# Nanobody replacements against an Enterococcus cecorum integrase

An aspartate stands out in this site on the Enterococcus cecorum integrase, a charged helix residue among exposed phenylalanine, methionine and leucine side chains. The binder is a 125-residue nanobody.

Target sequence: MLIKKSEFLRRYGPRDTPMSPSTYHRRMKALKETPFFSDAYQEVTSNEVYIDTEMYDEYIRWRSHNRRKGTKYIEPLEWLKGVRK

Starting binder: EVQLVESGGGLVQPGGSLRLSCAASGFTSDASIESWVRQAPGKGLEWIGRILAGISTAYNPSLKSLVTISRDNSKNTLYLQMNSLRAEDTATYYCARADASRPINSFNLGGMDYWGQGTTVTVSS

Structure prediction before any mutation:
């Protein structure tokens, strides 16, 4: 589901606090550089951005898995095939 | 050898519903970005929405209440369900597909590798 950037900042920030501009920039830069998951970032115009929260949540799960000690790296496509049942 | 073929267009009355199909053949990957795009007479291309990796749908916010995208994996076919059609929905409807092995943004349409020839929908009483 696409939500506006303003709603994304409120929903994905720390408890009761919107996500900071610097954190948002860093996370979107990483998202936009990741195959498949980059399409969660939808720039309609320079001033109108939407985030696909279903894909962003899956991106976070994928990223957490790959960062854990002892786990084998999984490519985004391979990960998504496992979710697609 | 890769093909996308749209079908299901035609004449419908205002308020009606229509389901378009996009049959895909010749592709070797089942994970992609599959999109519907339309072009009204005399207008530019308008992104309708996409399904990503067969899992996640996203829609143009101006159209989200009117359309549903789905696919049938066994038939390798993409669907666009349109409801409450109005005269302004008259357009040629295209399906498009991108291999998302690289970062792309489907909304800007620049990353779509394959396009169908289109099917025409006319909404008129």
């Amino acid at each position: 589901m696409l939500i506006k950037k303003s709603e994304f900042l409120r929903r994905y920030g720390p408890r009761d606090t919107p996500m900071s501009p610097s954190t948002y920039h860093r996370r979107m830069k990483a998202l936009k550089e990741t195959p498949f998951f980059s399409d969660a970032y939808q720039e309609v115009t320079s001033n109108e951005v939407y985030i696909d929260t279903e894909m962003y949540d899956e991106y976070i799960r994928w990223r957490s898995h790959n960062r854990r000690k002892g786990t084998k790296y999984i490519e985004p496509l391979e990960w998504l095939k496992g979710v697609r049942k | 050898e890769v093909q996308l073929v749209e079908s299901g267009g035609g004449l419908v009355q205002p308020g009606g519903s229509l389901r378009l199909s996009c049959a895909a053949s010749g592709f070797t990957s089942d994970a992609s970005i599959e999109s519907w795009v339309r072009q009204a007479p005399g207008k530019g291309l308008e992104w309708i929405g996409r399904i990503l990796a067969g899992i996640s749908t996203a829609y143009n916010p101006s159209l989200k209440s009117l359309v549903t995208i789905s696919r049938d994996n066994s038939k390798n076919t993409l669907y666009l369900q349109m409801n409450s059609l109005r005269a302004e929905d008259t357009a040629t409807y295209y399906c498009a597909r991108a291999d998302a092995s690289r970062p792309i943004n489907s909304f800007n349409l620049g990353g779509m590798d394959y396009w169908g020839q289109g099917t025409t929908v006319t909404v008129s009483s």

Numbering runs sequentially along each chain, without an antibody scheme. The aspartate, target D39, initially meets binder I33, R50 and S106. All structures and binding changes here are computed, not measured. Each candidate modifies the reference, the best design so far.

## 1. I55Y and A100F

Binder I55 in CDR2 rests on target V83 and R84, while A100 in CDR3 contacts target F36, including a backbone hydrogen bond. The predicted effect on affinity is strongly detrimental. No reliable pose emerges to show which added ring is responsible.

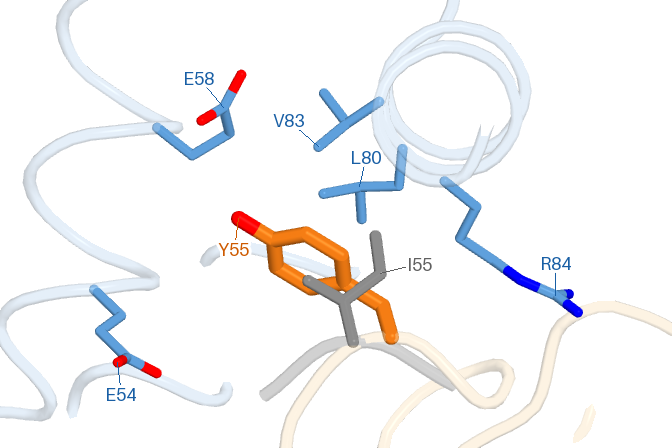
I55Y near target E54, E58, L80, V83 and R84, with the old side chain gray, the new one orange and target residues blue. The close-ups each come from a single predicted structure, whose polar contacts are dashed; some don't hold up in repeat predictions, and the text doesn't count them.

## 2. S32D and S106T

Binder S32 in CDR1 grazes target F36, and S106 in CDR3 hydrogen-bonds to target D39. Once both replacements are introduced, the nanobody is predicted to bind far more weakly. Its placement is uncertain, leaving the cause open.

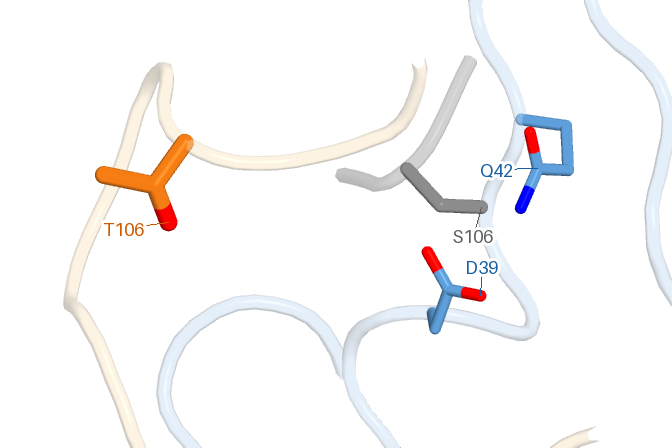
S106T overlaid on the reference pose, with target D39 and Q42.

## 3. A31G and S106L

Binder A31 in CDR1 lies against target F36 and L77; S106 bonds to target D39 through backbone and side chain. With these replacements, the modelled hold tightens, and this becomes the reference.

G31 keeps only faint contact, while L106 lies against target Q42 and forms a backbone hydrogen bond to it. Binder D30 gains a salt bridge to target K81, and the I104 backbone trades target S38 for Q42. A better-seated CDR3 may explain the gain, though neither replacement is isolated.

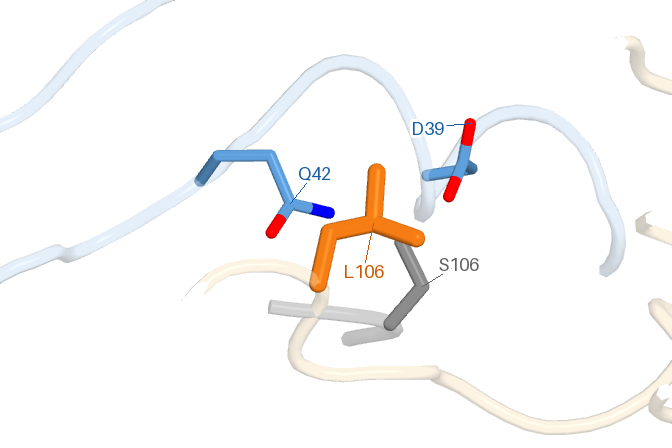
S106L with target D39 and Q42.

## 4. I104L and L106P

Binder I104 and L106 both make backbone hydrogen bonds to target Q42. With this pair, affinity is expected to fall steeply. No dependable pose results; proline lacks an amide hydrogen and restricts the backbone, so it may disturb this stretch.

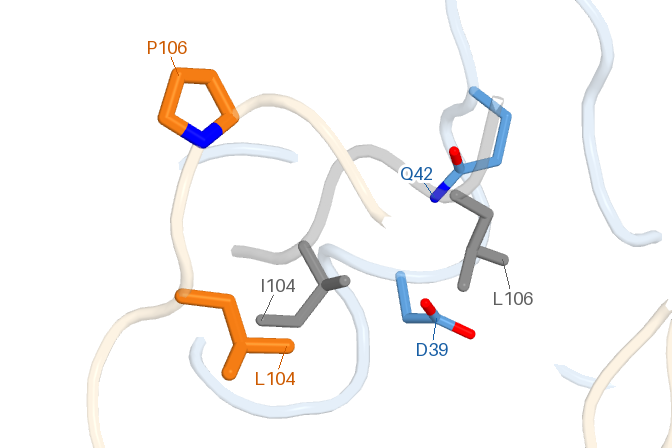
L106P and I104L overlaid on the reference pose, with target D39 and Q42.

## 5. S101L and F107M

In CDR3, S101 touches target F36, and F107 covers target L2, Q42, V44 and Y50. Adding these replacements is predicted to make binding much weaker. The new contacts are unresolved, but flexible methionine may substitute poorly for a broad ring.

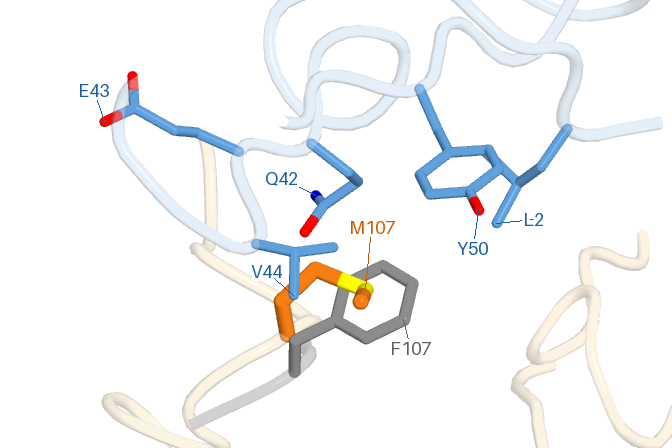
F107M overlaid on the reference pose, with target L2, Q42, E43, V44 and Y50.

## 6. D30R and I104N

Binder D30 in CDR1 pairs with target K81, and the I104 backbone bonds to target Q42. Following these replacements, the complex shows severely impaired computed binding. The binder cannot be placed reliably, although repulsion between arginine and target K81 is plausible.

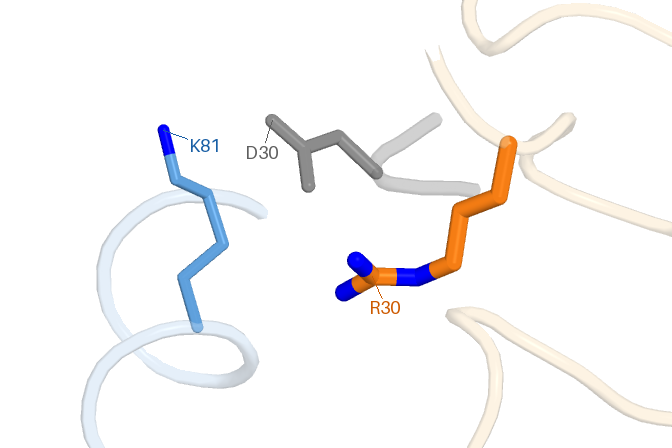
D30R overlaid on the reference pose, with target K81.

## 7. I55T and A58K

In CDR2, I55 now rests on target L80 and R84, and A58 skims target L2 and D52. The expected effect on affinity is highly detrimental. Without a trustworthy pose, contacts offer no explanation.

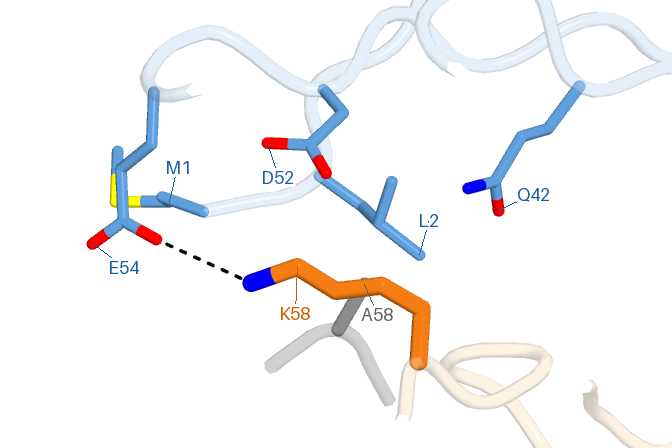
A58K with target M1, L2, Q42, D52 and E54.

## 8. R50Q and A100L

Binder R50 in CDR2 forms salt bridges with target D39 and D52, while A100 meets target F36. Once both change, the design becomes a much weaker binder in the prediction. Its geometry is uncertain; losing the charge that complements these aspartates is a likely contributor.

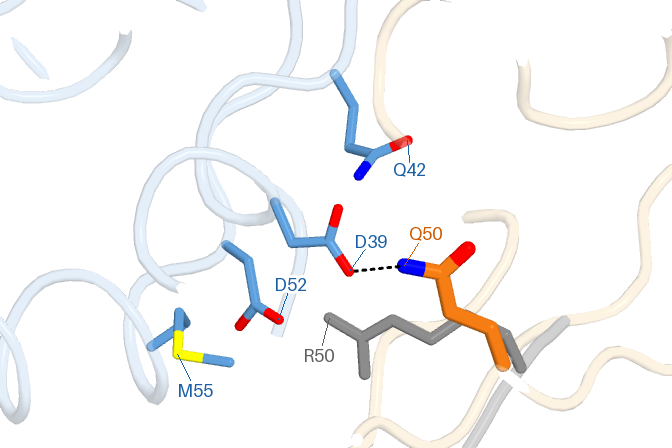
R50Q with target D39, Q42, D52 and M55.

## 9. I33V and L106Y

Binder I33 in CDR1 only brushes target D39, and L106 engages target Q42. With these replacements, the predicted hold tightens, giving a new reference.

V33 makes no persistent contact. Y106 keeps the interactions with target Q42, and also lies against and hydrogen-bonds to D39. A ring tipped with a hydroxyl can offer both packing and polar bonding, which may explain the gain, although V33 could contribute indirectly.

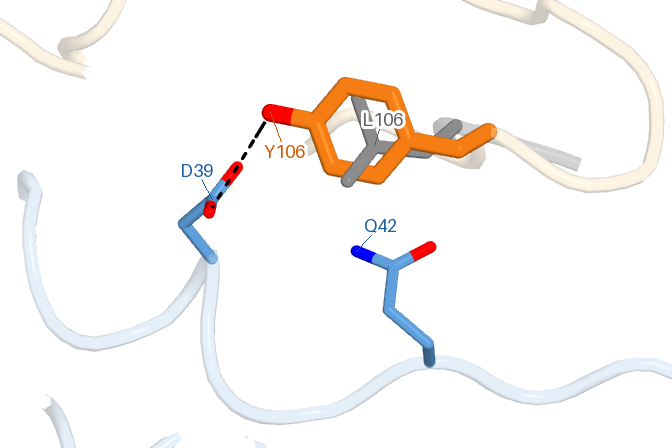
L106Y with target D39 and Q42.

## 10. I55S and Y106L

Binder I55 contacts target L80 and R84, while Y106 spans target D39 and Q42. If both are replaced, computed affinity drops sharply, and no clear pose remains. Leucine cannot supply tyrosine's side-chain hydrogen bond, but it served in an earlier reference, so the small serine may share responsibility.

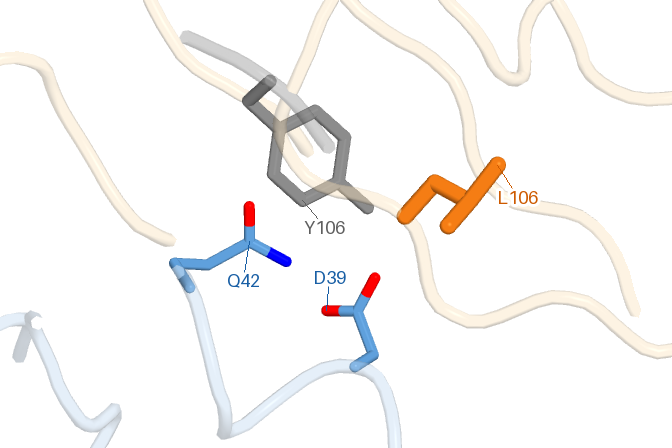
Y106L overlaid on the reference pose, with target D39 and Q42.

## 11. D30F and Y106T

Binder D30 touches target L77 and pairs with K81; Y106 bonds to target D39 and Q42. Adding this pair is expected to weaken binding greatly. The arrangement is unresolved, but the lost charge and threonine's shorter reach could both matter.

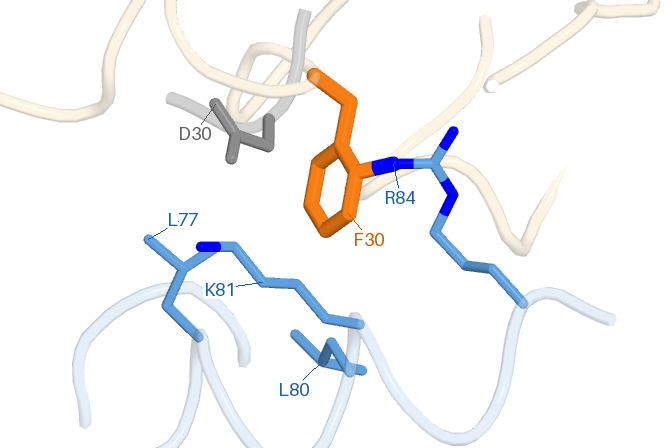
D30F with target L77, L80, K81 and R84.

## 12. I55R and A100V

Binder I55 leans on target L80 and R84, and A100 on target F36. Following these replacements, the modelled complex shows greatly impaired binding.

The binder shifts, leaving R55 just grazing target G82 and R84, and V100 grazing target F36 and L77. Target D39 gains a backbone bond from binder I104 but loses the R50 salt bridge and Y106 hydrogen bond, probably a poor exchange.

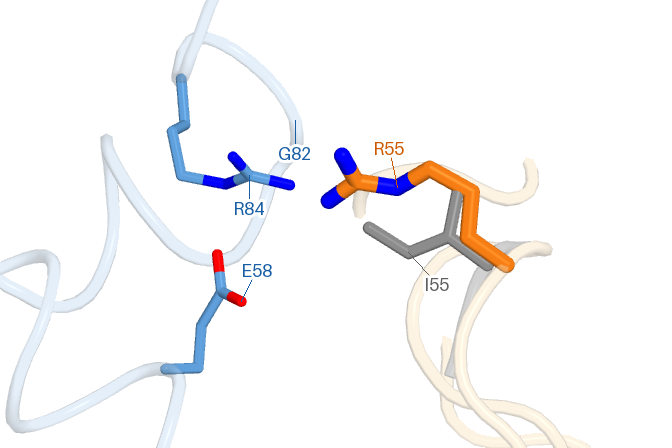
I55R with target E58, G82 and R84, the old binder overlaid on the new pose.

## 13. A53Y and F107S

Binder A53 in CDR2 scarcely reaches target L77, whereas F107 sits on target Q42, V44 and Y50. The computed effect on affinity is strongly detrimental.

In a shifted pose, Y53 contacts target F36, D39, M55 and L80 and hydrogen-bonds to D39. S107 has no lasting contact, and binder R50 loses its bridge to D39. These losses apparently outweigh the new packing.

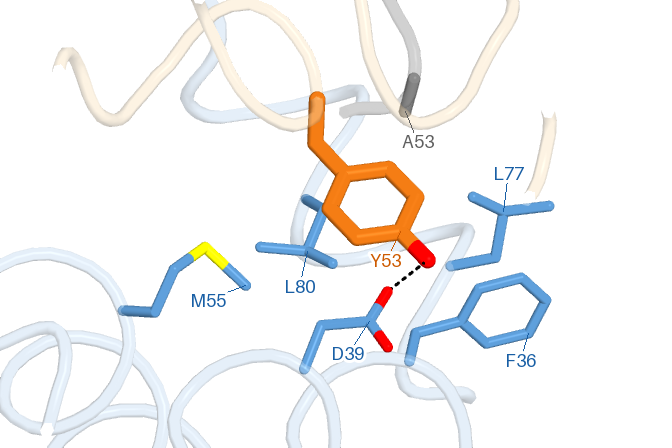
A53Y with target F36, D39, M55, L77 and L80.

## 14. S101R and N105L

In CDR3, S101 meets target F36, and N105 hydrogen-bonds to the target E43 backbone. Once these replacements are made, the nanobody becomes a far weaker predicted binder. No credible pose appears; leucine's inability to make that bond and arginine's bulk are both possible causes.

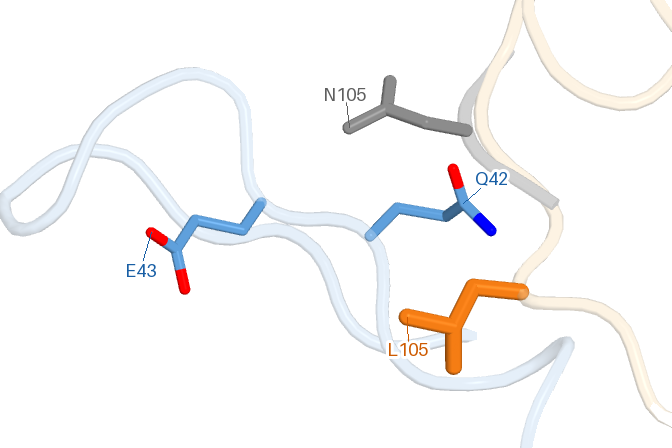
N105L overlaid on the reference pose, with target Q42 and E43.

## 15. I55Q and S56W

In CDR2, I55 lies on target L80 and R84, while S56 makes only glancing contact with target M55. With these replacements, the modelled hold tightens greatly, and both enter the reference.

W56 settles against target E54, M55, E58, L80 and V83 and hydrogen-bonds to the L80 backbone. Q55 bonds to the target V83 backbone, while binder L52 loses contact with target M55. Tryptophan probably fills space between helices that serine leaves empty, though the two contributions cannot be separated.

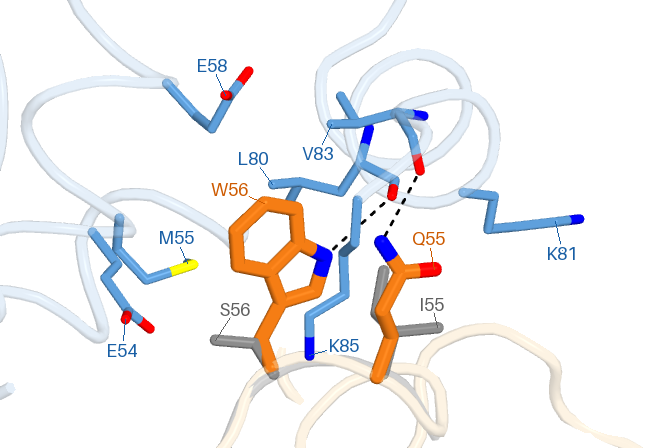
S56W and I55Q with target E54, M55, E58, L80, K81, V83 and K85.

## 16. A58K and N105H

Binder A58 lightly touches target L2 and D52, and N105 bonds to the target E43 backbone. With this pair in place, affinity is expected to decrease.

The binder moves, and K58 forms a salt bridge with target D39. However, H105 has no stable partner and binder R50 loses its bridge to target D52. The new charge pair seems insufficient compensation.

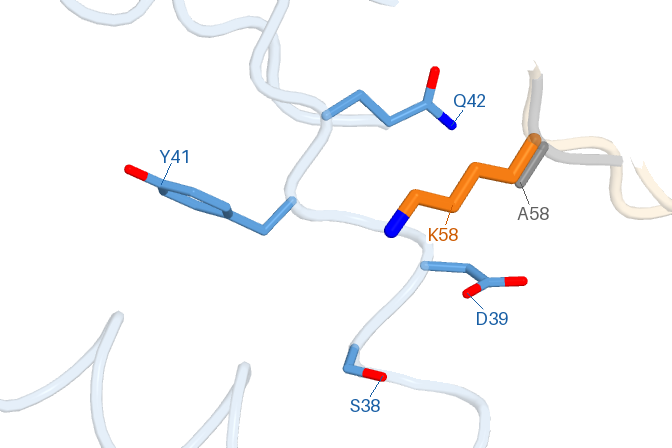
A58K with target S38, D39, Y41 and Q42, the old binder overlaid on the new pose.

## 17. G31V and L52Y

Binder G31 skims target F36 and L77, and L52 in CDR2 rests against target D39. Adding these replacements is predicted to make binding far weaker.

Y52 contacts target F36, D39, M55 and L80 and hydrogen-bonds to D39. V31 makes no consistent contact, and binder D30 loses its packing against target K81. These contacts do not readily explain so large a decline.

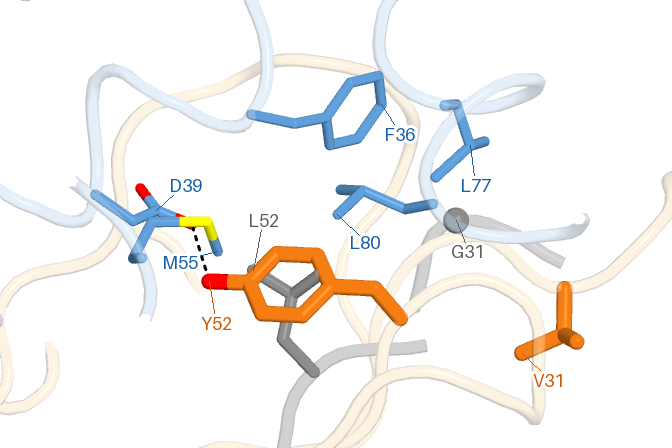
L52Y and G31V with target F36, D39, M55, L77 and L80.

## What this target wants

Candidate 15 is the best design, with a confidently modelled interface and far better predicted binding than the start. It carries A31G, I33V, I55Q, S56W and S106Y.

Final binder: EVQLVESGGGLVQPGGSLRLSCAASGFTSDGSVESWVRQAPGKGLEWIGRILAGQWTAYNPSLKSLVTISRDNSKNTLYLQMNSLRAEDTATYYCARADASRPINYFNLGGMDYWGQGTTVTVSS

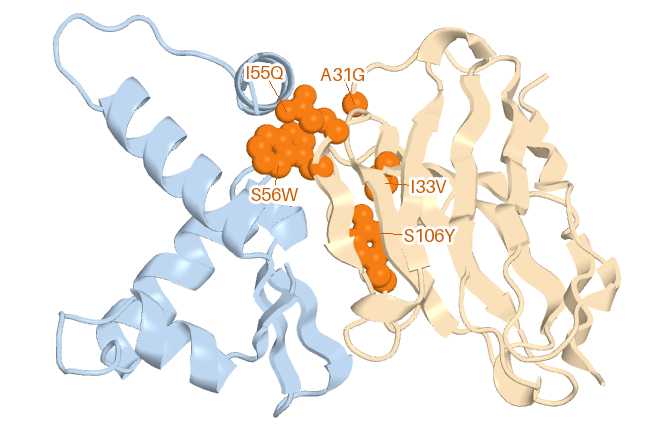
The final complex, target pale blue and binder pale orange, with side chains that differ from the start as orange spheres.

The predictions favor aromatic side chains at particular binder positions: tryptophan at 56 against target M55 and L80, tyrosine at 106 across target D39 and Q42, and phenylalanine at 107 on target L2 and V44. They also favor complementary charges, with binder R50 facing target D39 and D52, and binder D30 facing target K81. The amides of binder Q55 and N105 bond to target backbone, while framework W47 and P61 cover target L2.

Near target F36, the predictions favor keeping binder positions 31, 100 and 101 small. They disfavor candidates that remove the paired charges, put threonine or proline at 106, or put lysine at 58. Tyrosine at 52 or 53 adds contacts, yet both candidates have much weaker predicted binding. Because every replacement comes paired with another, these preferences for single positions remain inferences.